The target is a bacterial acyltransferase, or possibly one domain of it: MILTGYHEYDGIYGEDRLKSTPSAPVVIKDGVWIASRAVILPGITIGKNSVVGAGSVVTNDVPDNTLVAGNPAKQLRKI

The starting nanobody, numbered sequentially along its chain: QVQLVESGGGLVQSGDSLRLSCTASGRITDNYMLGWYRQAPGKRRELVADILNPTKITYADSVKGRFTISRDNTKDTVYLQMNSLKPEDTAVYYCNALDLERVEEYWGKGTQVTVSS

Predicted starting complex, target first:
Amino acid sequence: MILTGYHEYDGIYGEDRLKSTPSAPVVIKDGVWIASRAVILPGITIGKNSVVGAGSVVTNDVPDNTLVAGNPAKQLRKI
Amino acid sequence: QVQLVESGGGLVQSGDSLRLSCTASGRITDNYMLGWYRQAPGKRRELVADILNPTKITYADSVKGRFTISRDNTKDTVYLQMNSLKPEDTAVYYCNALDLERVEEYWGKGTQVTVSS
């Protein structure tokens, strides 16, 4: 799952609750492998050749050639 | 808990080939990064090769073109085909498995590979 948008709630009725819908792109560079059920938050860049483990929640940018896993995802090793 | 058992090591001549196998006691899924490391006397353990899937394979520069890593999840096994062996390949070879979902790492006890000139 890759989340490029999110909702802000700033009103007291449904229409006002969605006045602002900021988005921040997710950038996935060449050679990246993302396992099943991984969640990538808005605005995250995943560097080239990197690997995201299953069920991970990526809350920070991932450098190139880096294996991350967990919730929140942590850098486990360079690859 | 996963236990890894290496086999296929031994004494060979320079230029020979060996095939290492590592079998896991538990199920190895697509979420495991499997690898081979080696440690020669007086040196640090170094990555030889790792594999997540056929499109995500890494080799140490010193073994590229000579060694091939592969995996068979139906047999819970990772392989290292070592061709054109050299004396500098002499080391204890260790199997490694990293569960990318549980964030758990497992090591085998190692198998000795000795390449005589």
């Amino acid at each position: 799952m890759i989340l490029t948008g999110y909702h802000e709630y700033d009103g007291i009725y449904g229409e006002d609750r969605l006045k602002s819908t900021p988005s921040a792109p997710v950038v996935i560079k060449d050679g990246v492998w993302i396992a099943s059920r991984a969640v990538i938050l808005p605005g995250i860049t995943i560097g080239k050749n990197s690997v995201v483990g299953a069920g991970s929640v990526v809350t920070n940018d991932v450098p190139d050639n880096t294996l991350v896993a967990g919730n929140p995802a942590k850098q486990l090793r360079k690859i | 808990q996963v236990q890894l058992v290496e086999s296929g090591g031994g004494l060979v001549q320079s230029g020979d080939s060996l095939r290492l196998s590592c079998t896991a006691s538990g199920r190895i899924t697509d979420n495991y990064m499997l690898g081979w490391y080696r440690q020669a006397p007086g040196k640090r353990r170094e990555l030889v090769a790792d594999i997540l899937n056929p499109t995500k394979i890494t080799y140490a520069d010193s073994v590229k073109g000579r060694f091939t890593i592969s995996r068979d999840n139906t047999k819970d096994t990772v392989y290292l085909q070592m061709n054109s062996l050299k004396p500098e390949d002499t080391a204890v070879y260790y199997c490694n498995a990293l569960d990318l979902e549980r964030v758990e790492e497992y090591w085998g006890k190692g198998t000795q590979v000795t390449v005589s000139s």

Every structure and outcome here comes from computation, and nothing has been measured.

Does predicted binding go up, down or stay flat after Leu100Phe? Down. In the starting design, Leu100 in the binder's CDR3 rests against the target's Leu67. With phenylalanine there, the complex cannot be modelled with confidence. The ring may be too bulky for the space, but there are no reliable contacts to confirm that. The starting sequence remains the working design.

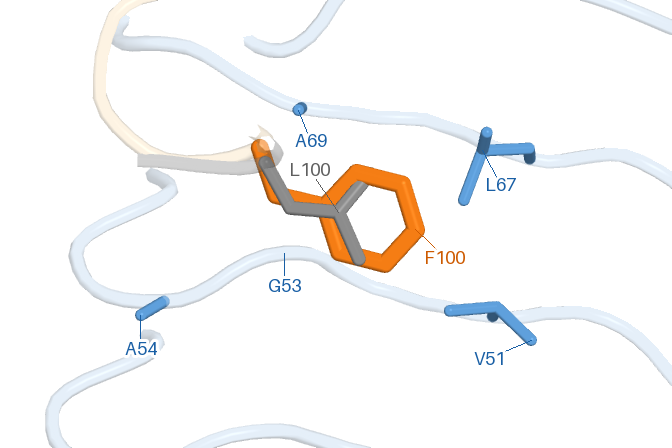
Leu100Phe laid onto the earlier pose near the target's Val51, Leu67 and Ala69, with the old side chain in gray, the new one in orange and target residues in blue. Dashes in these pictures mark polar contacts in a single prediction; only those that persist from model to model count as bonds in the text.

What do Asn96Glu and Glu105Asp together do to target engagement? They are predicted to strengthen it. Both CDR3 positions face the target's Arg77. At 96, a hydrogen bond becomes a salt bridge, while at 105 the shorter aspartate gives up a salt bridge and only grazes the arginine. Position 96 may be a better place for the negative charge, though neither edit can take sole credit. Both enter the working design.

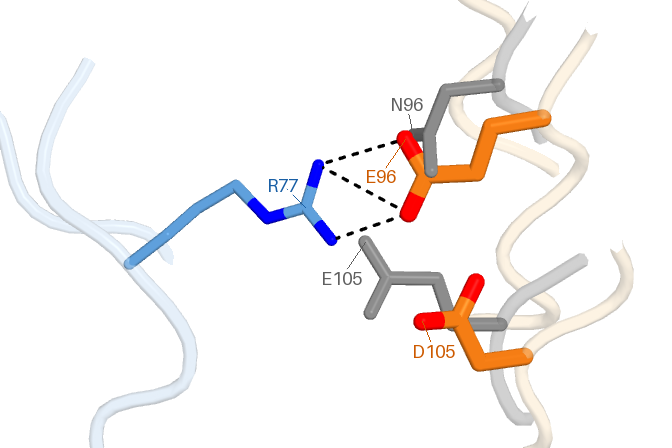
Asn96Glu and Glu105Asp beside the target's Arg77.

True or false: the Leu100Thr variant binds less tightly than the working design? False; it is predicted to bind more tightly. Threonine keeps this CDR3 position against the target's Leu67, although the binder's Asn31 loses its packing with the target's Ala54. With phenylalanine having fared badly, a compact side chain seems to fit here more comfortably. Thr100 is carried forward.

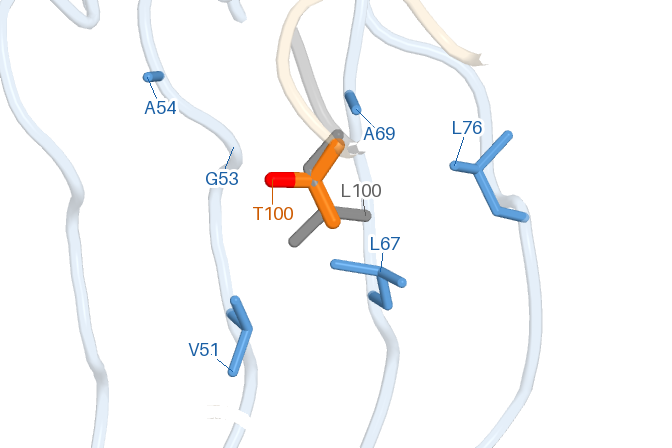
Leu100Thr among the target's Val51, Ala54, Leu67 and Ala69.

Up, down or flat after Asn31Asp with Leu52Lys? Down, in the prediction. In CDR1, Asn31 hardly reaches the target, whereas aspartate hydrogen-bonds to the target's Ser36 and packs against it and Ala54. In CDR2, lysine lies on the target's Trp33 and Val51, as leucine did. But the pose shifts, and the binder's Lys56 loses its hydrogen bonds to the backbone of the target's Gly31 and Asn49. That loss may outweigh the gains, and neither edit is kept.

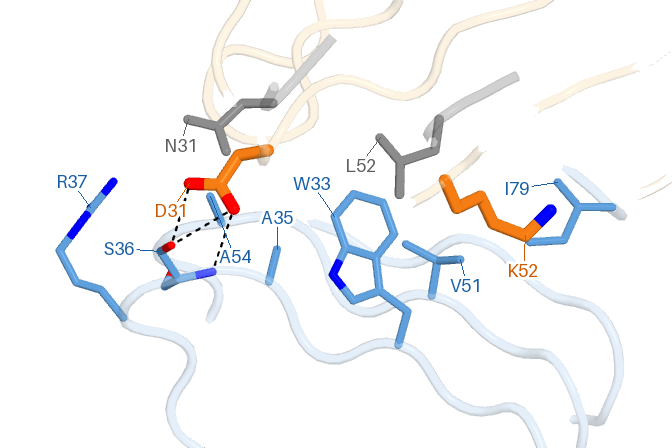
Leu52Lys and Asn31Asp with the target's Trp33, Ser36, Val51 and Ala54.

How does Thr58Gln affect engagement? The prediction is that it weakens. Old and new side chains at this CDR2 position both just brush the target's Ile79, so the differences lie elsewhere. The binder's Leu52 trades the target's Trp33 and Val51 for Ile79, and its Lys56 also comes off Trp33. A few new contacts, including the binder's Pro54 on Trp33, apparently do not compensate. The working design is unchanged.

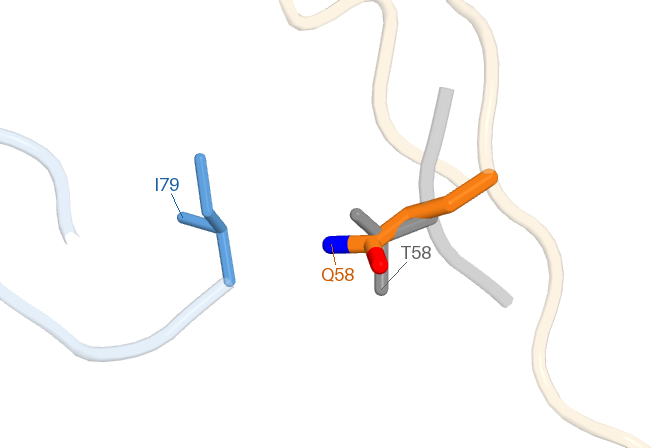
Thr58Gln next to the target's Ile79.

True or false: combining Asn31Asp and Lys56Ser loosens binding? True, and the predicted loss is large. Lys56, in CDR2, lays its long chain across the target's Trp33 and Val51 and hydrogen-bonds to the backbone of Gly31 and Asn49. Serine retains only a glancing contact with Val51. The binder's residue 31 stays at the fringe of the interface before and after, which makes the missing lysine the likelier cause. The pair is dropped.

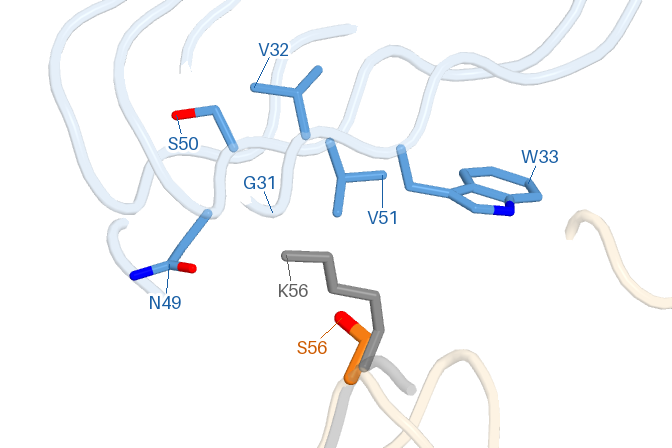
Lys56Ser with the target's Gly31, Trp33, Asn49 and Val51.

Which way does binding move with Lys56Ser and Thr58Gln: up, down or nowhere? Far down, as modelled. Gln58 now packs against the target's Ile79, which threonine only skimmed. Ser56, however, makes neither of the lysine's backbone hydrogen bonds and scarcely reaches the target's Val51 and Ile79. Better packing at the edge seems a poor exchange for those interactions, and the working design stands.

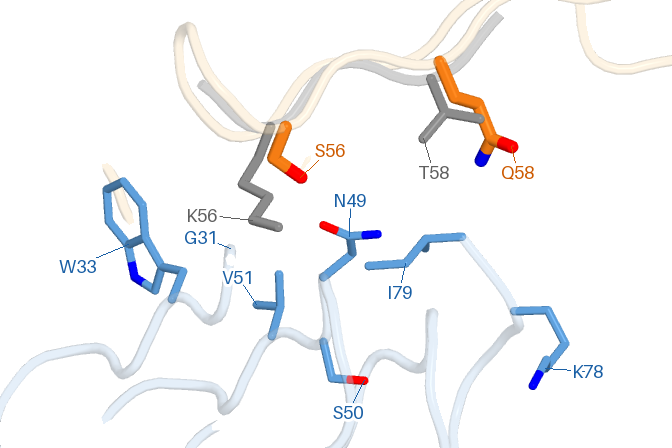
Lys56Ser and Thr58Gln with the target's Gly31, Trp33, Asn49, Val51 and Ile79.

What should Leu52Lys alone do to engagement? It is predicted to weaken it greatly. Lysine keeps leucine's contacts with the target's Trp33 and Val51 and adds Ile79, and the binder's Thr100 gains a hydrogen bond to the target's backbone at Ala54. Yet the binder's Lys56 loses the target's Gly31 and Trp33, and its framework Tyr37 loses a hydrogen bond to the target's Arg77. A charge on this hydrophobic patch, close to another lysine, plausibly unsettles its surroundings. Leu52 stays.

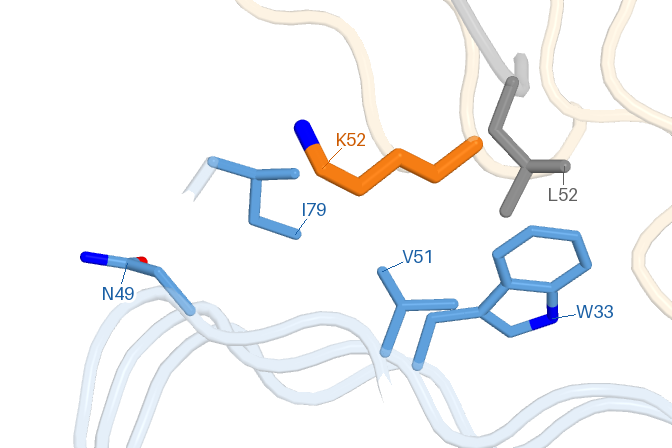
Leu52Lys with the target's Trp33, Asn49, Val51 and Ile79.

True or false: Asp50Thr gives a weaker binder than the working design? True; it is predicted to be much weaker. Asp50, in CDR2, makes only a marginal contact with the target's Ile79, yet its replacement leaves no dependable pose. The contacts do not explain this. The aspartate might support the shape of the binder's loop or complement the target's nearby Arg77, and it is retained.

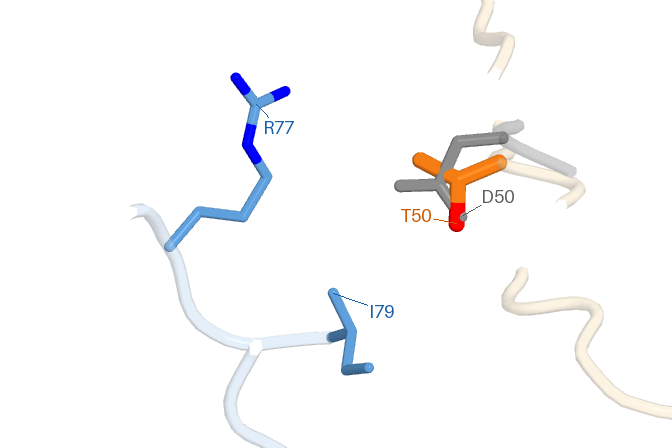
Asp50Thr near the target's Arg77 and Ile79.

Is binding up, down or flat when Leu52Lys comes with Thr58Gln? Sharply down, by prediction. Lys52 still covers the target's Trp33 and Val51, and in a shifted pose Gln58 leaves Ile79 to hydrogen-bond with the target's Asn49 and Asn65. Meanwhile the binder's Lys56 loses both backbone hydrogen bonds and its contact with Trp33. The new bonds do not appear to replace the old ones, so both edits are set aside.

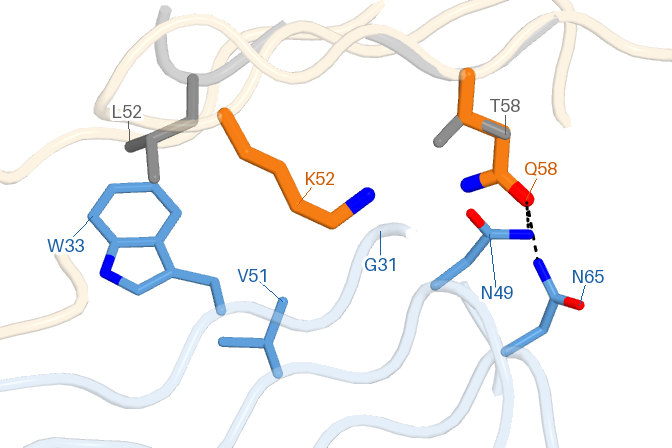
Leu52Lys and Thr58Gln with the target's Trp33, Asn49, Val51 and Asn65, the old binder laid onto the new pose.

What follows for engagement from Glu96Asn and Thr100Ala? A predicted weakening. The binder's salt bridge from 96 to the target's Arg77 reverts to a hydrogen bond. Ala100 leaves the target's Leu67 for Trp33 and makes a backbone-to-backbone hydrogen bond with Ala54. The pose shifts too, costing the binder's Leu52 its contact with the target's Val51, and its Lys56 those with Trp33 and Asn49. Alanine may be too small to hold CDR3 in place, but the lost charge could matter as much. Neither edit is adopted.

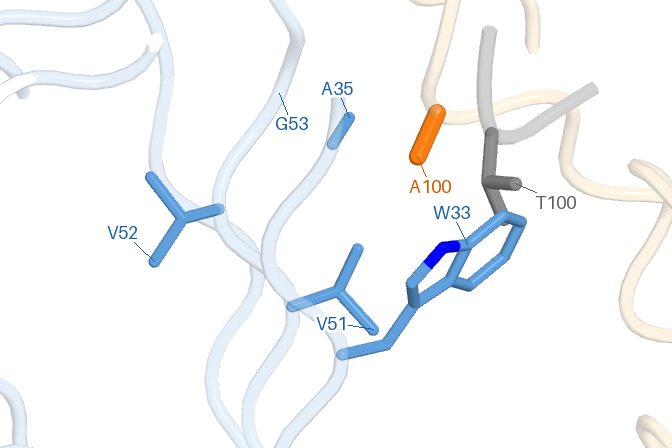
Thr100Ala with the target's Trp33, Val51 and Gly53, the old binder laid onto the new pose.

True or false: Glu96Asn with Thr100Leu reduces affinity? True, by a wide predicted margin. Leucine sits against the target's Leu67 just as threonine does, but Asn96 is left almost out of reach of the target's Arg77. With Asp105 still in place of the original glutamate, the binder probably has little hold on that arginine. The return to leucine, which threonine had improved on, may add to the loss. Glu96 and Thr100 remain.

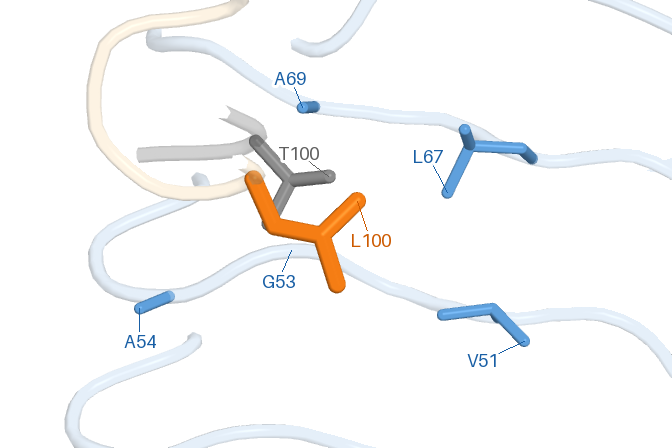
Thr100Leu among the target's Val51, Ala54, Leu67 and Ala69.

Up, down or flat for Lys56Ser by itself? Far down in the prediction. Without the lysine that bonds to the target's Gly31 and Asn49 and spans Trp33 and Val51, no confident pose emerges. This edit is therefore enough on its own for a large predicted loss, presumably because serine is too short for either job. Lys56 is kept.

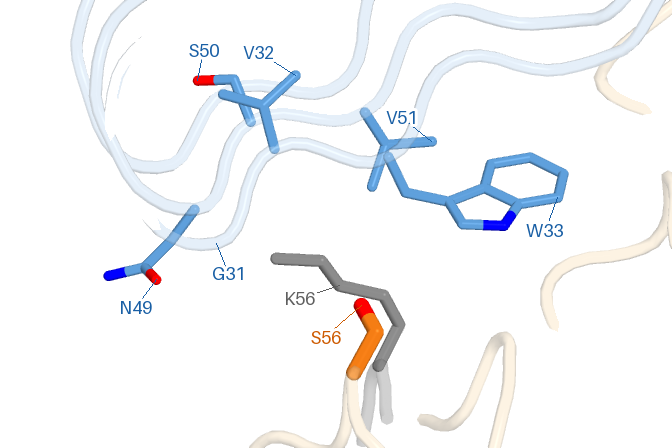
Lys56Ser with the target's Gly31, Trp33, Asn49 and Val51.

How does engagement respond to Lys56Val together with Thr100Ser? It is predicted to fall steeply. The model finds no reliable arrangement, so any reason rests on chemistry. Valine is hydrophobic but cannot make the lysine's hydrogen bonds to the target's backbone, and serine lacks the methyl group that threonine can offer the target's Leu67. Either could contribute, and both are discarded.

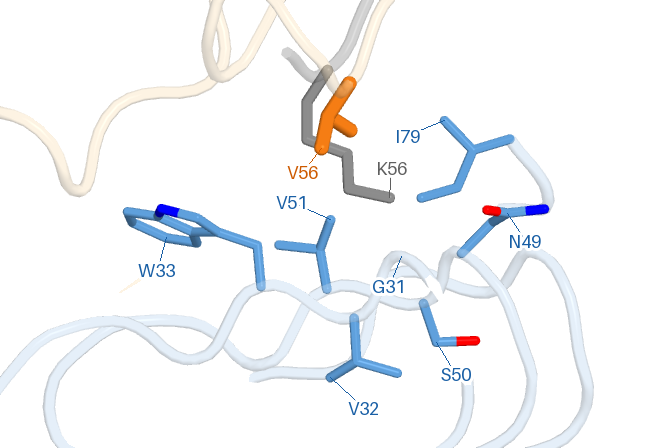
Lys56Val with the target's Gly31, Trp33, Asn49 and Val51.

True or false: the variant with Thr55Ser and Thr58Gln binds less tightly than the working design? False; its predicted binding is tighter. In CDR2, serine at 55 grazes the target's Trp33 as threonine did, while Gln58 turns a slight touch on the target's Ile79 into real packing. Since Thr58Gln alone did worse, Ser55 makes a difference in this pairing, although its own contacts do not show why. Removing a methyl group may let the loop settle. Both edits join the working design.

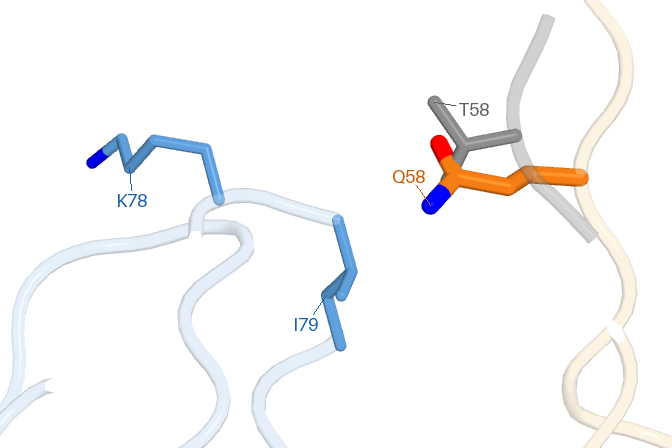
Thr58Gln beside the target's Lys78 and Ile79.

With Ser55 and Gln58 in place, does Leu52Lys send binding up, down or neither? The prediction is a long way down. Lysine keeps leucine's contacts with the target's Trp33 and Val51, adds Gly31 and hydrogen-bonds to the backbone of Asn49. The pose shifts, and the binder's Lys56 loses Gly31 and Trp33, while its Met33 moves from the target's Leu67 to Trp33. The new lysine seems to compete for the site that Lys56 already serves, so leucine is retained.

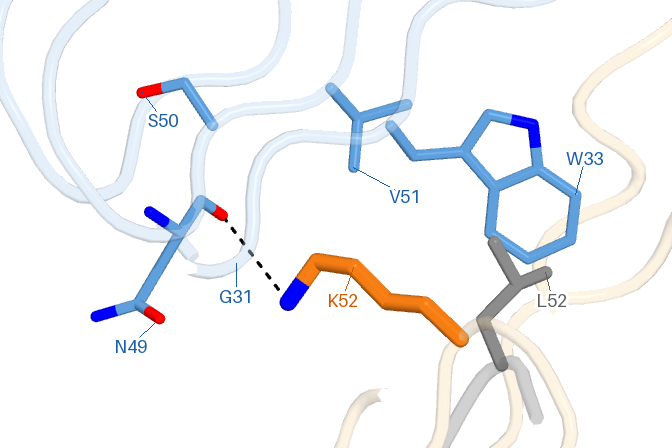
Leu52Lys with the target's Gly31, Trp33, Asn49 and Val51, the old binder laid onto the new pose.

What does Lys56Ser do to engagement in this updated CDR2? It makes predicted engagement much weaker. The hydrogen bonds to the target's Gly31 and Asn49 and the packing on Trp33 vanish, leaving a faint contact with Val51. The binder's Asn53 loses the target's Trp33 as well. The neighboring edits evidently do not make the lysine dispensable, and the working design keeps it.

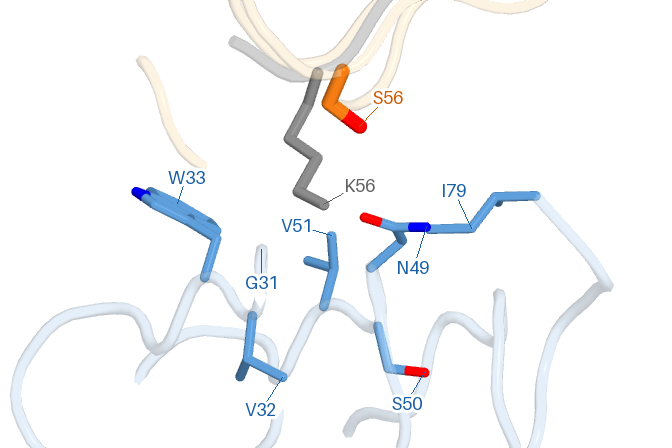
Lys56Ser with the target's Gly31, Trp33, Asn49, Val51 and Ile79.

The best design overall carries Thr55Ser, Thr58Gln, Asn96Glu, Leu100Thr and Glu105Asp. It is predicted to bind far better than the starting nanobody, with moderate confidence in the modelled interface.

Its sequence is: QVQLVESGGGLVQSGDSLRLSCTASGRITDNYMLGWYRQAPGKRRELVADILNPSKIQYADSVKGRFTISRDNTKDTVYLQMNSLKPEDTAVYYCEALDTERVEDYWGKGTQVTVSS

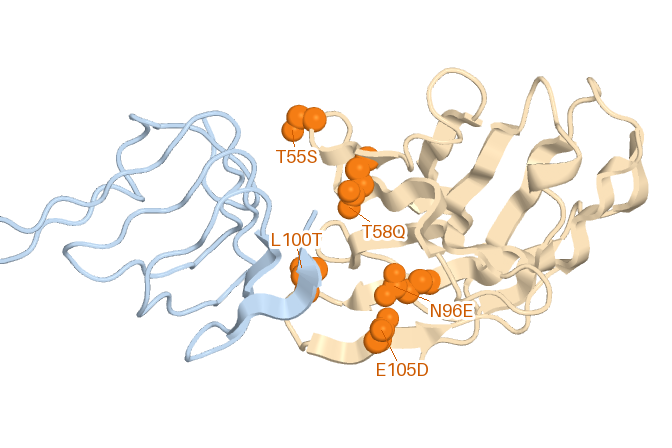
The final complex, with the target in pale blue, the binder in pale orange and the side chains that differ from the start as orange spheres.

For this target, the predictions favor a binder whose CDR2 covers the target's Trp33 and Val51, with an uncharged, hydrophobic leucine at 52 and a lysine at 56 long enough to reach the backbone of the target's Gly31 and Asn49. They also favor keeping the binder's Asp50, despite its slight contact, and using Gln58 against the target's Ile79 when Ser55 accompanies it.

In CDR3, they favor acidic side chains facing the target's arginines. In the final model, the binder's Glu96 and Asp105 both form salt bridges with the target's Arg77, which also takes a hydrogen bond from the framework's Tyr37, and the binder's Glu101 pairs with the target's Arg37. A compact threonine at 100 suits the target's Leu67, while the binder's Val103 covers the target's Ala69 and Leu76. Tyr37, Glu101 and Val103 were never varied, so their roles rest on contacts alone.

The predictions argue against a short side chain at 56, a lysine at 52 and a bulky ring at 100. They also warn against trusting new contacts that come with a shifted pose, since every such shift cost the binder's Lys56 part of its hold and came with weaker predicted binding.